Scientist: The starting design is a nanobody against an HNH nuclease domain-containing protein from Bacillales.

The target is: MTKTLQKRYKGCKAKLYKIQDMVFVPIHAQRHKTNLCFSQDICNYTADGRTKIHDNLKAINKNVLSSVMKRFIPYRTIEYNDNRISRFIAQYGKCAVTGIELGKSDWHCHHKKPYHLSRDDSYSNLIVLHESVHRLLHLKDAGKIKILVDVLQLNNKQIGKVNELRKQCNNYTI

The nanobody is: EVQLVESGGGVVQPGGSLRLSCVASRIDFGRKSFAWYRQTPGNQRDWLATITRKGDTLYADSVKGRFTVSRDNAKNTVYLQMNSLRPEDTALYYCRDHISPYWGQGTLVTVSS

This is the structural model for those sequences.
């Protein structure tokens, strides 16, 4: 993080997002009147960082990204809200299991270890998933599981990822 | 390039029924699963129902028993039969081939007395 960014955001309580030497500022950290999730100063600090940020942002629909950045979930912690945005960007706006491109509202930021047991909003415990994958993690009915596996057209590698997530939620393998 | 066109929305009184249609083009319709969603202003889209390529169905608890999804592969059309409509069913309704990130414009359903 450069001295300019440290000076500009000194005293900000919201966690700054960092991807490969670039720092993002979430919308709620920019006070009430700004429309930007990160400043142009972040884009100007390194040529390599500017290229990587533009590559990630080019892969994500701008309307979807804006919607994600503007949405604050009031019953969740600031850490959860910040890490939700970071995960979405880090996954290129795609489901971690299927690679399905995500829209404004067809996905969940899921706790790998359940929140009620772990209270863990850390980046490593969060993962962004398409809503049907998220539903598949919690289903117990074999008939409904078979239907969703078919709908998602999951291959064996993807089923393995689902089973890893299901085990972390204390659920059977499928 | 995939196109999904929703229709059949309108204004209806509580307790009434509507049938929505979703015509899909530029898609191998018979090999795809489809889903219906709805969205109210300021909220994210809620999943309602899914129909697989084999015709198996799933429903959200909020609509189970009132809504029925069906498909006609000859017409490349998915239907949502909505019965016993309530004011909280007022929304913009969308269909989607379940995996694709593309959305149509939707069809508006208004349930009011």
């Amino acid at each position: 993080m450069t001295k300019t960014l440290q000076k500009r955001y000194k005293g900000c309580k919201a966690k700054l997002y960092k991807i490969q030497d670039m720092v993002f500022v979430p919308i709620h950290a920019q006070r009430h009147k700004t429309n930007l999730c990160f400043s142009q100063d972040i884009c100007n600090y390194t040529a390599d960082g500017r290229t990587k940020i533009h590559d990630n942002l080019k892969a994500i629909n701008k309307n979807v990204l804006s919607s994600v950045m503007k949405r604050f979930i009031p019953y969740r912690t600031i850490e959860y809200n910040d890490n939700r945005i970071s995960r979405f960007i880090a996954q290129y706006g795609k489901c971690a299991v299927t690679g399905i491109e995500l829209g404004k509202s067809d996905w969940h930021c899921h706790h790998k270890k359940p929140y009620h047991l772990s209270r863990d909003d850390s980046y490593s415990n969060l993962i962004v998933l398409h809503e049907s994958v998220h539903r598949l993690l919690h289903l117990k009915d074999a008939g409904k599981i078979k239907i969703l596996v078919d709908v998602l057209q999951l291959n064996n590698k993807q089923i393995g990822k689902v089973n890893e997530l299901r085990k972390q939620c204390n659920n059977y393998t499928i | 390039e995939v196109q999904l066109v929703e229709s059949g929305g309108g204004v209806v009184q509580p307790g009434g029924s509507l049938r929505l249609s979703c015509v899909a083009s530029r898609i191998d319709f018979g090999r795809k699963s489809f889903a219906w969603y709805r969205q109210t202003p300021g909220n994210q889209r809620d999943w309602l129902a899914t129909i697989t390529r084999k015709g198996d169905t799933l429903y959200a608890d909020s609509v189970k028993g009132r809504f029925t999804v069906s498909r006609d592969n000859a017409k490349n059309t998915v239907y949502l039969q909505m019965n016993s409509l309530r004011p909280e069913d007022t929304a913009l309704y969308y269909c989607r081939d379940h995996i694709s990130p593309y959305w149509g414009q939707g069809t508006l359903v208004t349930v009011s007395s």

Numbering each chain sequentially, how does it sit?

Colleague: Its CDR loops meet the target's Lys144 to Leu152 helix and nearby residues, while its framework touches the target's Ser105, Glu131 and Arg135. All structures and binding effects here are computed, not measured.

Scientist: The starting design is our template until something beats it. Its CDR2 Leu58 rests on the target's Lys144, Ile147 and Leu148. Is predicted binding impaired by p.Leu58Tyr?

Colleague: Yes, impaired. No reliable pose emerges, but this helical patch may fit leucine better than a bulkier ring.

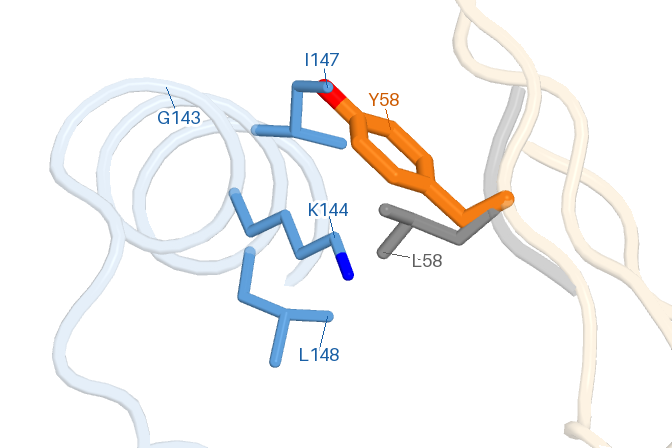
The p.Leu58Tyr variant overlaid on the template's pose, with the old side chain gray, the new one orange, and target Lys144, Ile147 and Leu148 blue. These views use one predicted model apiece and draw its polar contacts as dashes; some don't hold up in repeat predictions, and the text doesn't count them.

Scientist: CDR1 Ser33 touches target Val151, and CDR3 Ile99 touches target Ile100, Leu152 and Gln153. Does pairing p.Ser33Thr with p.Ile99Glu sacrifice modelled binding strength?

Colleague: Yes, it falls, and the placement is uncertain. A charge beside hydrophobic residues could be costly, though either substitution might be responsible.

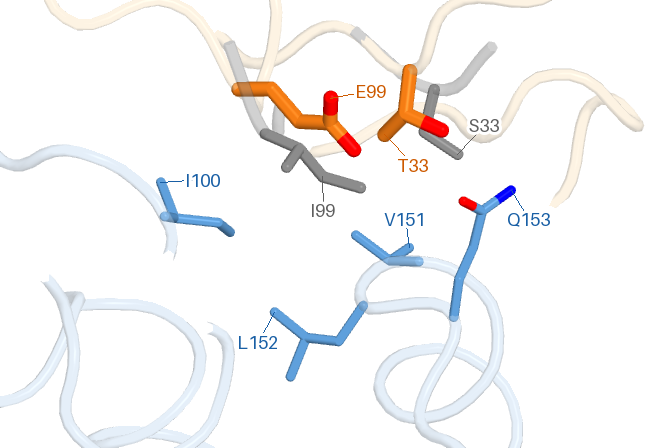
Substitutions p.Ser33Thr and p.Ile99Glu with target Ile100, Val151, Leu152 and Gln153.

Scientist: Is p.Ser33Ile, changing only that serine against target Val151, expected to bind worse than the template?

Colleague: Yes, worse, with no dependable pose. Perhaps a branched hydrophobic side chain fits poorly here, even facing a valine.

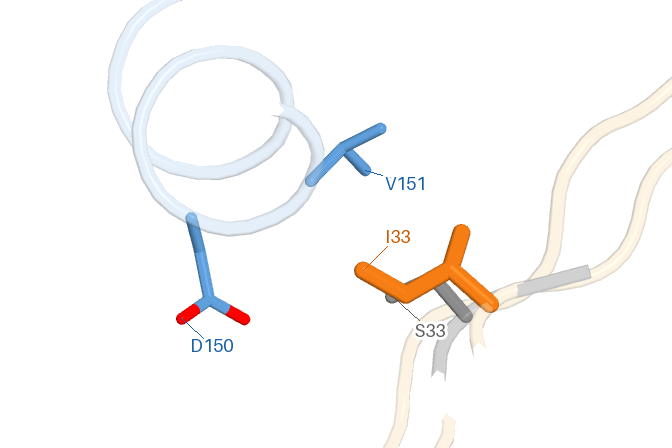
Substitution p.Ser33Ile beside target Asp150 and Val151.

Scientist: At the same contact, is computed binding impaired by p.Ser33Tyr?

Colleague: Yes, impaired. The new contacts are unclear, but the ring may need more room than the site offers.

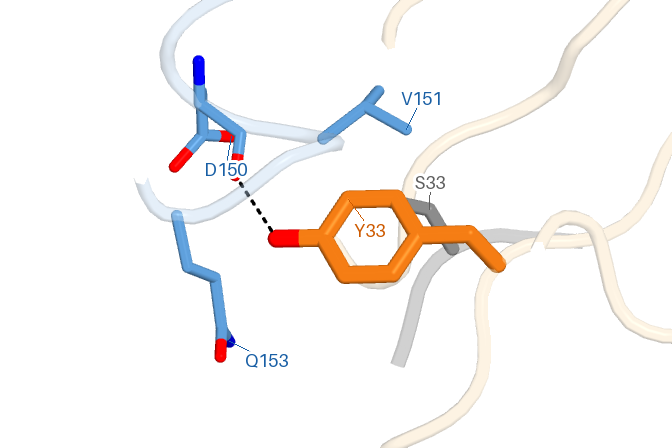
Substitution p.Ser33Tyr with target Asp150, Val151 and Gln153.

Scientist: CDR2 Thr52 grazes the target's Ile147, Asp150 and Val151. Does p.Thr52Ser sacrifice predicted strength?

Colleague: No, it improves greatly, and this becomes the template. Serine still brushes target Asp150 and Val151, but not Ile147. Dropping a methyl group might ease crowding, although such faint contacts hardly explain so large a gain.

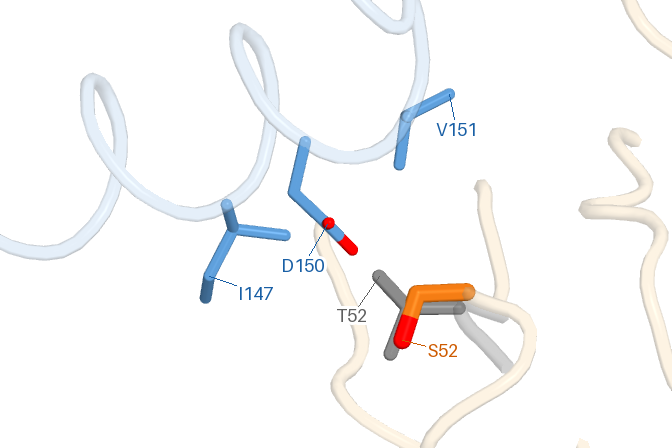
Substitution p.Thr52Ser near target Ile147, Asp150 and Val151.

Scientist: CDR3 Arg96 lies against target Asp106 in a salt bridge. Is p.Arg96Tyr predicted to bind worse than the template?

Colleague: No, better, so it is carried forward. Tyrosine presses against target His130 and hydrogen-bonds to it. Binder Gln39 gains a hydrogen bond to target Ser105, and binder Arg45 pairs with that serine backbone to backbone. Binder Pro101 shifts from target Glu101 to Ile100, while binder His98 loses its bond to target Ser132. The new arrangement apparently outweighs the lost salt bridge.

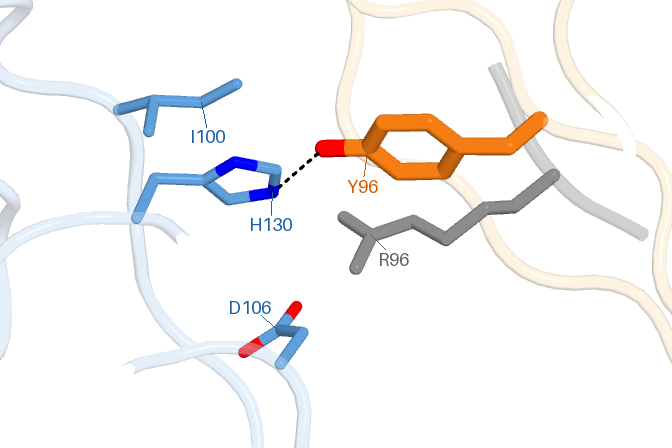
Substitution p.Arg96Tyr among target Ile100, Asp106 and His130.

Scientist: Binder Ser33 still sits on target Val151. Is modelled binding impaired by p.Ser33Asp?

Colleague: Yes, severely, leaving no trustworthy pose. A negative charge probably suits neither that valine nor the target's neighbouring Asp150.

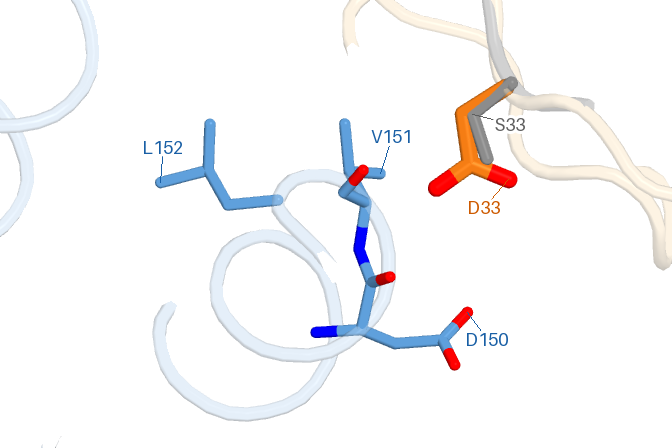
The p.Ser33Asp variant overlaid on the template's pose, with target Asp150, Val151 and Leu152.

Scientist: CDR1 Arg31 only skims target Gln153. Does p.Arg31Asn sacrifice expected strength?

Colleague: No, it's about the same, and the template stays. Asparagine makes the same glancing contact, suggesting this side chain contributes little.

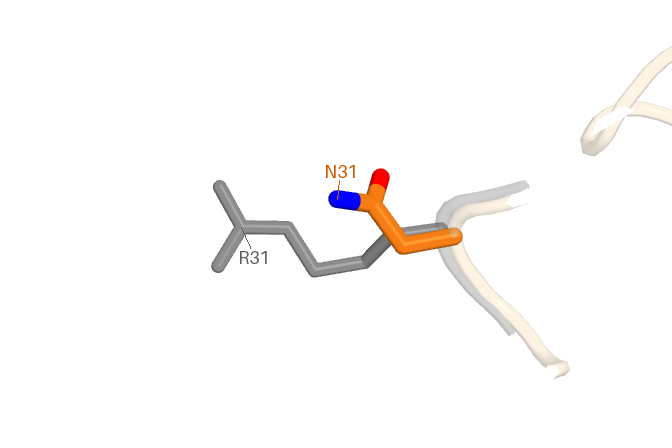
Substitution p.Arg31Asn, with no target residue close enough to draw.

Scientist: Binder Ser52 lightly touches target Asp150 and Val151. Is p.Ser52Asp computed to bind worse than the template?

Colleague: Yes, far worse. The new carboxylate lies near target Asp150, so repulsion is a likely cause. Binder Tyr96 and His98 gain hydrogen bonds to target Asp106 and Ser132 respectively, but the framework loses bonds to target Ser105 and Trp107.

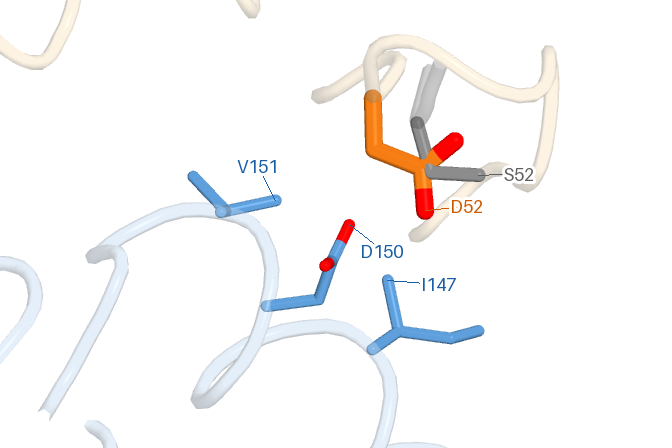
Substitution p.Ser52Asp near target Ile147, Asp150 and Val151.

Scientist: CDR3 His98 leans on target Val151. Is predicted binding impaired by p.His98Phe?

Colleague: No, it's preserved, and the template stands. Phenylalanine touches both target Val151 and His130, and binder Arg45 settles against target Ser105. Framework hydrogen bonds to target Ser105 and Asp106 disappear, possibly cancelling the benefit of extra packing.

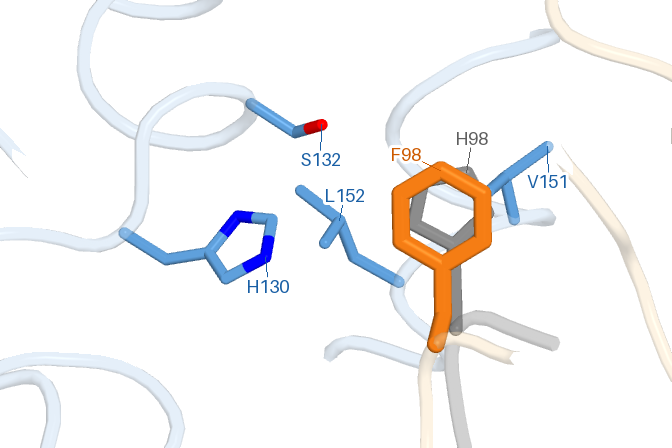
Substitution p.His98Phe with target His130, Ser132, Val151 and Leu152.

Scientist: CDR2 Thr57 just reaches target Ile147. Does p.Thr57Arg sacrifice modelled strength?

Colleague: No, it holds roughly level, so the template keeps threonine. Arginine's contact there is equally faint, so its extra length and charge seem to go unused.

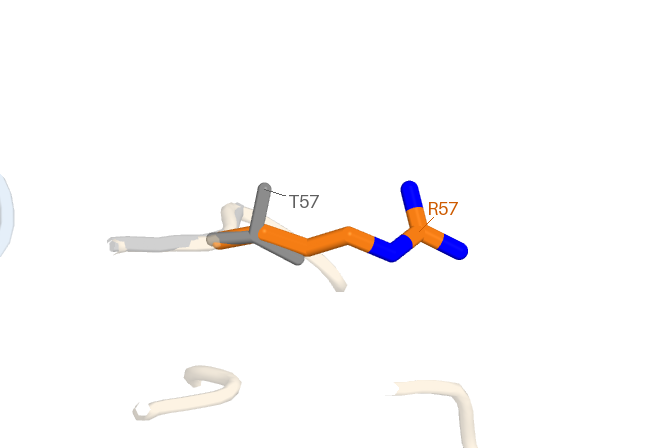
Substitution p.Thr57Arg, with the template overlaid on the new pose and no target residue close enough to draw.

Scientist: On the present template, is p.Ser33Tyr, at the contact with target Val151, expected to bind worse?

Colleague: Yes, much worse, again without a convincing pose. The intervening substitutions apparently haven't made room for a ring.

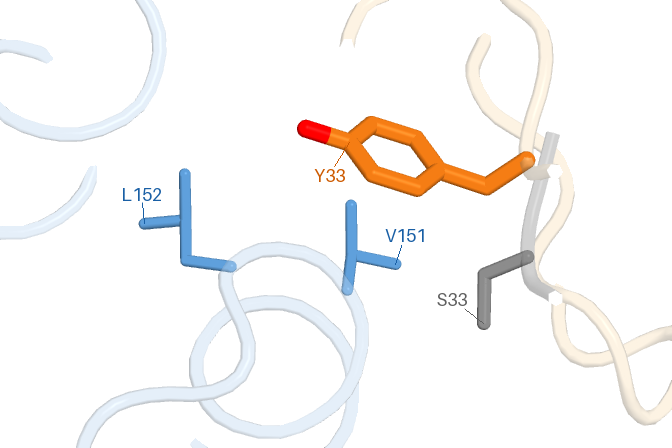
Substitution p.Ser33Tyr beside target Val151 and Leu152.

Scientist: Is computed binding impaired by p.Ser33Asn at that same contact?

Colleague: No, it's preserved, though the template retains serine. Asparagine stays against target Val151 and hydrogen-bonds to its backbone, while binder Lys54 gains a salt bridge to target Asp150. Unlike aspartate, the neutral amide can donate a hydrogen bond, which may offset its added size.

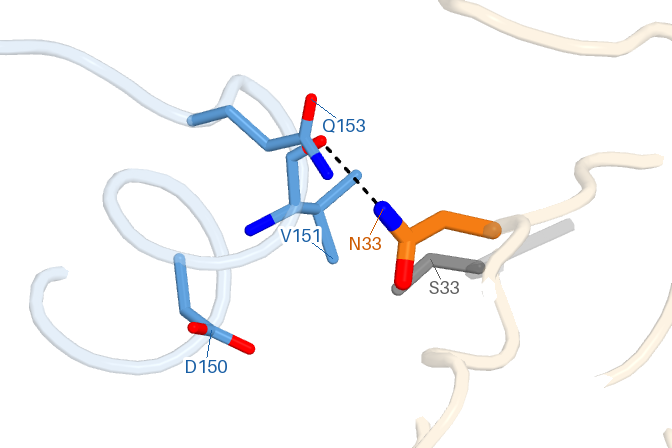
Substitution p.Ser33Asn with target Asp150, Val151 and Gln153.

Scientist: Binder Ser33 meets target Val151, while binder Ser52 grazes that valine and target Asp150. Does p.Ser33Ile with p.Ser52Arg sacrifice predicted strength?

Colleague: Yes, heavily, and the pose is unresolved. Both may crowd the helix. Isoleucine alone is unfavorable on the starting design, so arginine's share is unknown.

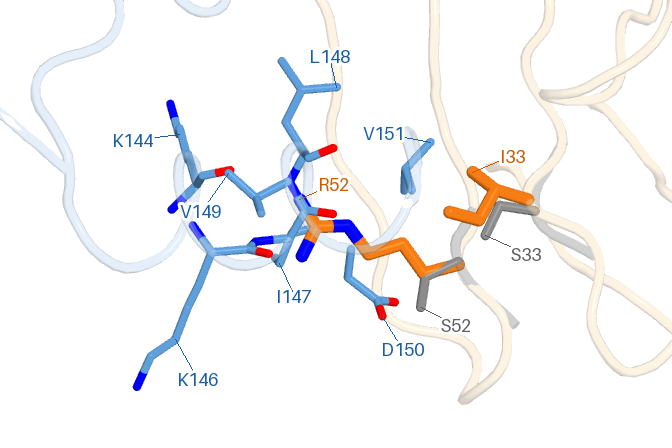
The p.Ser33Ile and p.Ser52Arg variant overlaid on the template's pose, with target residues including Ile147, Asp150 and Val151.

Scientist: Is p.Ser33Met, replacing the serine on target Val151, modelled to bind worse than the template?

Colleague: Yes, far worse, with no reliable placement. Even a flexible hydrophobic side chain seems hard to accommodate here.

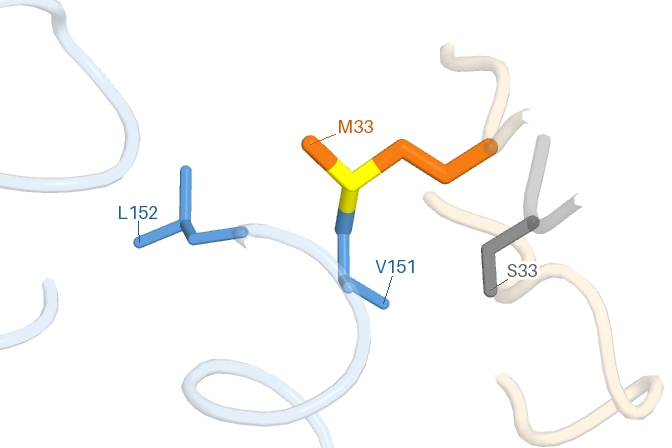
Substitution p.Ser33Met beside target Val151 and Leu152.

Scientist: CDR3 Tyr102 makes no consistent contact with the target. Is expected binding impaired by p.Tyr102Ala?

Colleague: Not at all; it's enhanced, giving a new template. Alanine has no lasting contact either, so the contacts don't explain this. An effect on loop shape is one possibility.

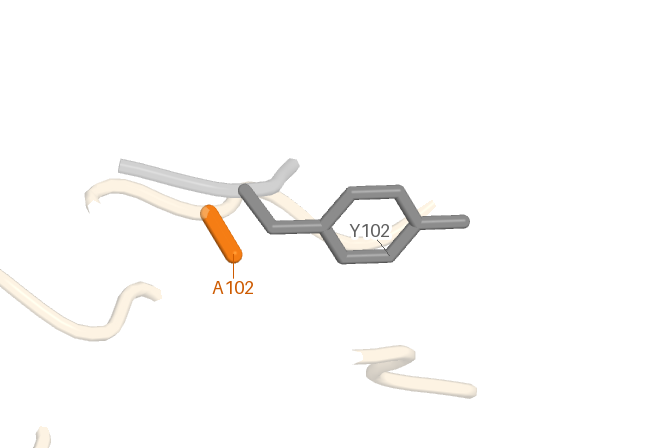
Substitution p.Tyr102Ala, with no target residue close enough to draw.

Scientist: CDR2 Arg53 forms a salt bridge with target Asp150, and CDR3 Ile99 now rests on target Gln153. Does p.Arg53Ala with p.Ile99Asn sacrifice computed strength?

Colleague: No, it improves, and both are kept. Alanine gives up the salt bridge, and binder His98 loses contact with target Leu152. Asparagine still touches target Gln153 and adds a hydrogen bond to the backbone of target Val151. That bond may help, but neither substitution can be credited separately.

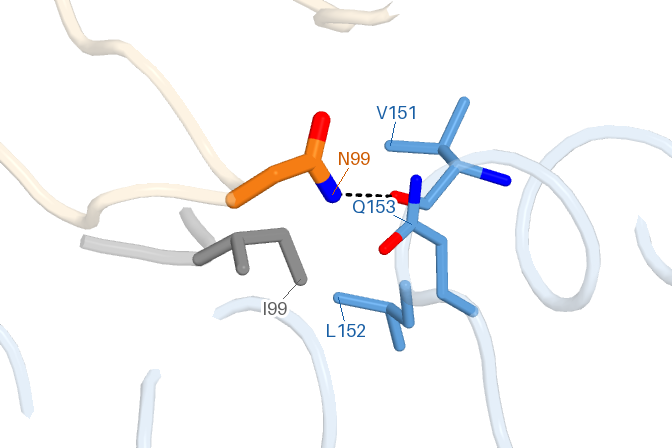
Substitution p.Ile99Asn with target Val151, Leu152 and Gln153.

Scientist: Which design is best overall?

Colleague: The one combining p.Thr52Ser, p.Arg53Ala, p.Arg96Tyr, p.Ile99Asn and p.Tyr102Ala. It is predicted to bind far better than the start, with a confidently modelled interface.

Its sequence is: EVQLVESGGGVVQPGGSLRLSCVASRIDFGRKSFAWYRQTPGNQRDWLATISAKGDTLYADSVKGRFTVSRDNAKNTVYLQMNSLRPEDTALYYCYDHNSPAWGQGTLVTVSS

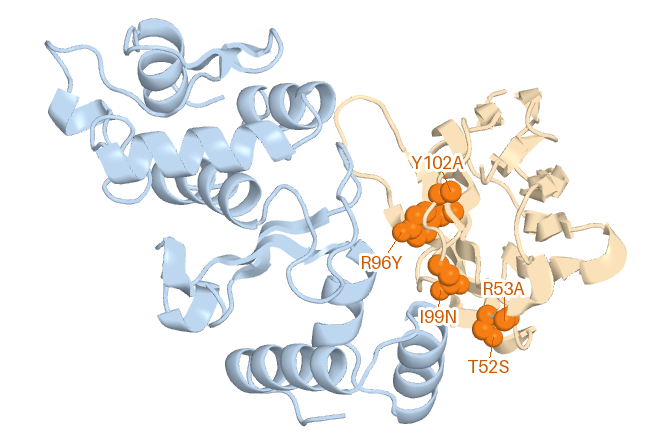
The whole final complex, with the target pale blue, the binder pale orange, and side chains that differ from the start as orange spheres.

Scientist: What does this target want from a binder?

Colleague: The predictions favor compact, neutral, polar side chains around target Val151: serine at binder position 52, serine or asparagine at 33, and asparagine at 99 when paired with alanine at 53. They also favor binder Tyr96 against target His130 and, for unclear reasons, binder Ala102. Histidine and phenylalanine serve comparably at binder position 98.

In the favored model, binder Leu58 covers the target's hydrophobic Ile147 and Leu148. The framework contributes too, although no variant probes it: its Gln39, Gln44 and Arg45 gather around target Ser105, while its Tyr37, Trp47 and Trp103 meet target Glu131, Arg135 and Asp106 respectively.

The predictions argue against aspartate at binder positions 33 and 52, near target Asp150, against large hydrophobic side chains at 33, and against tyrosine at 58.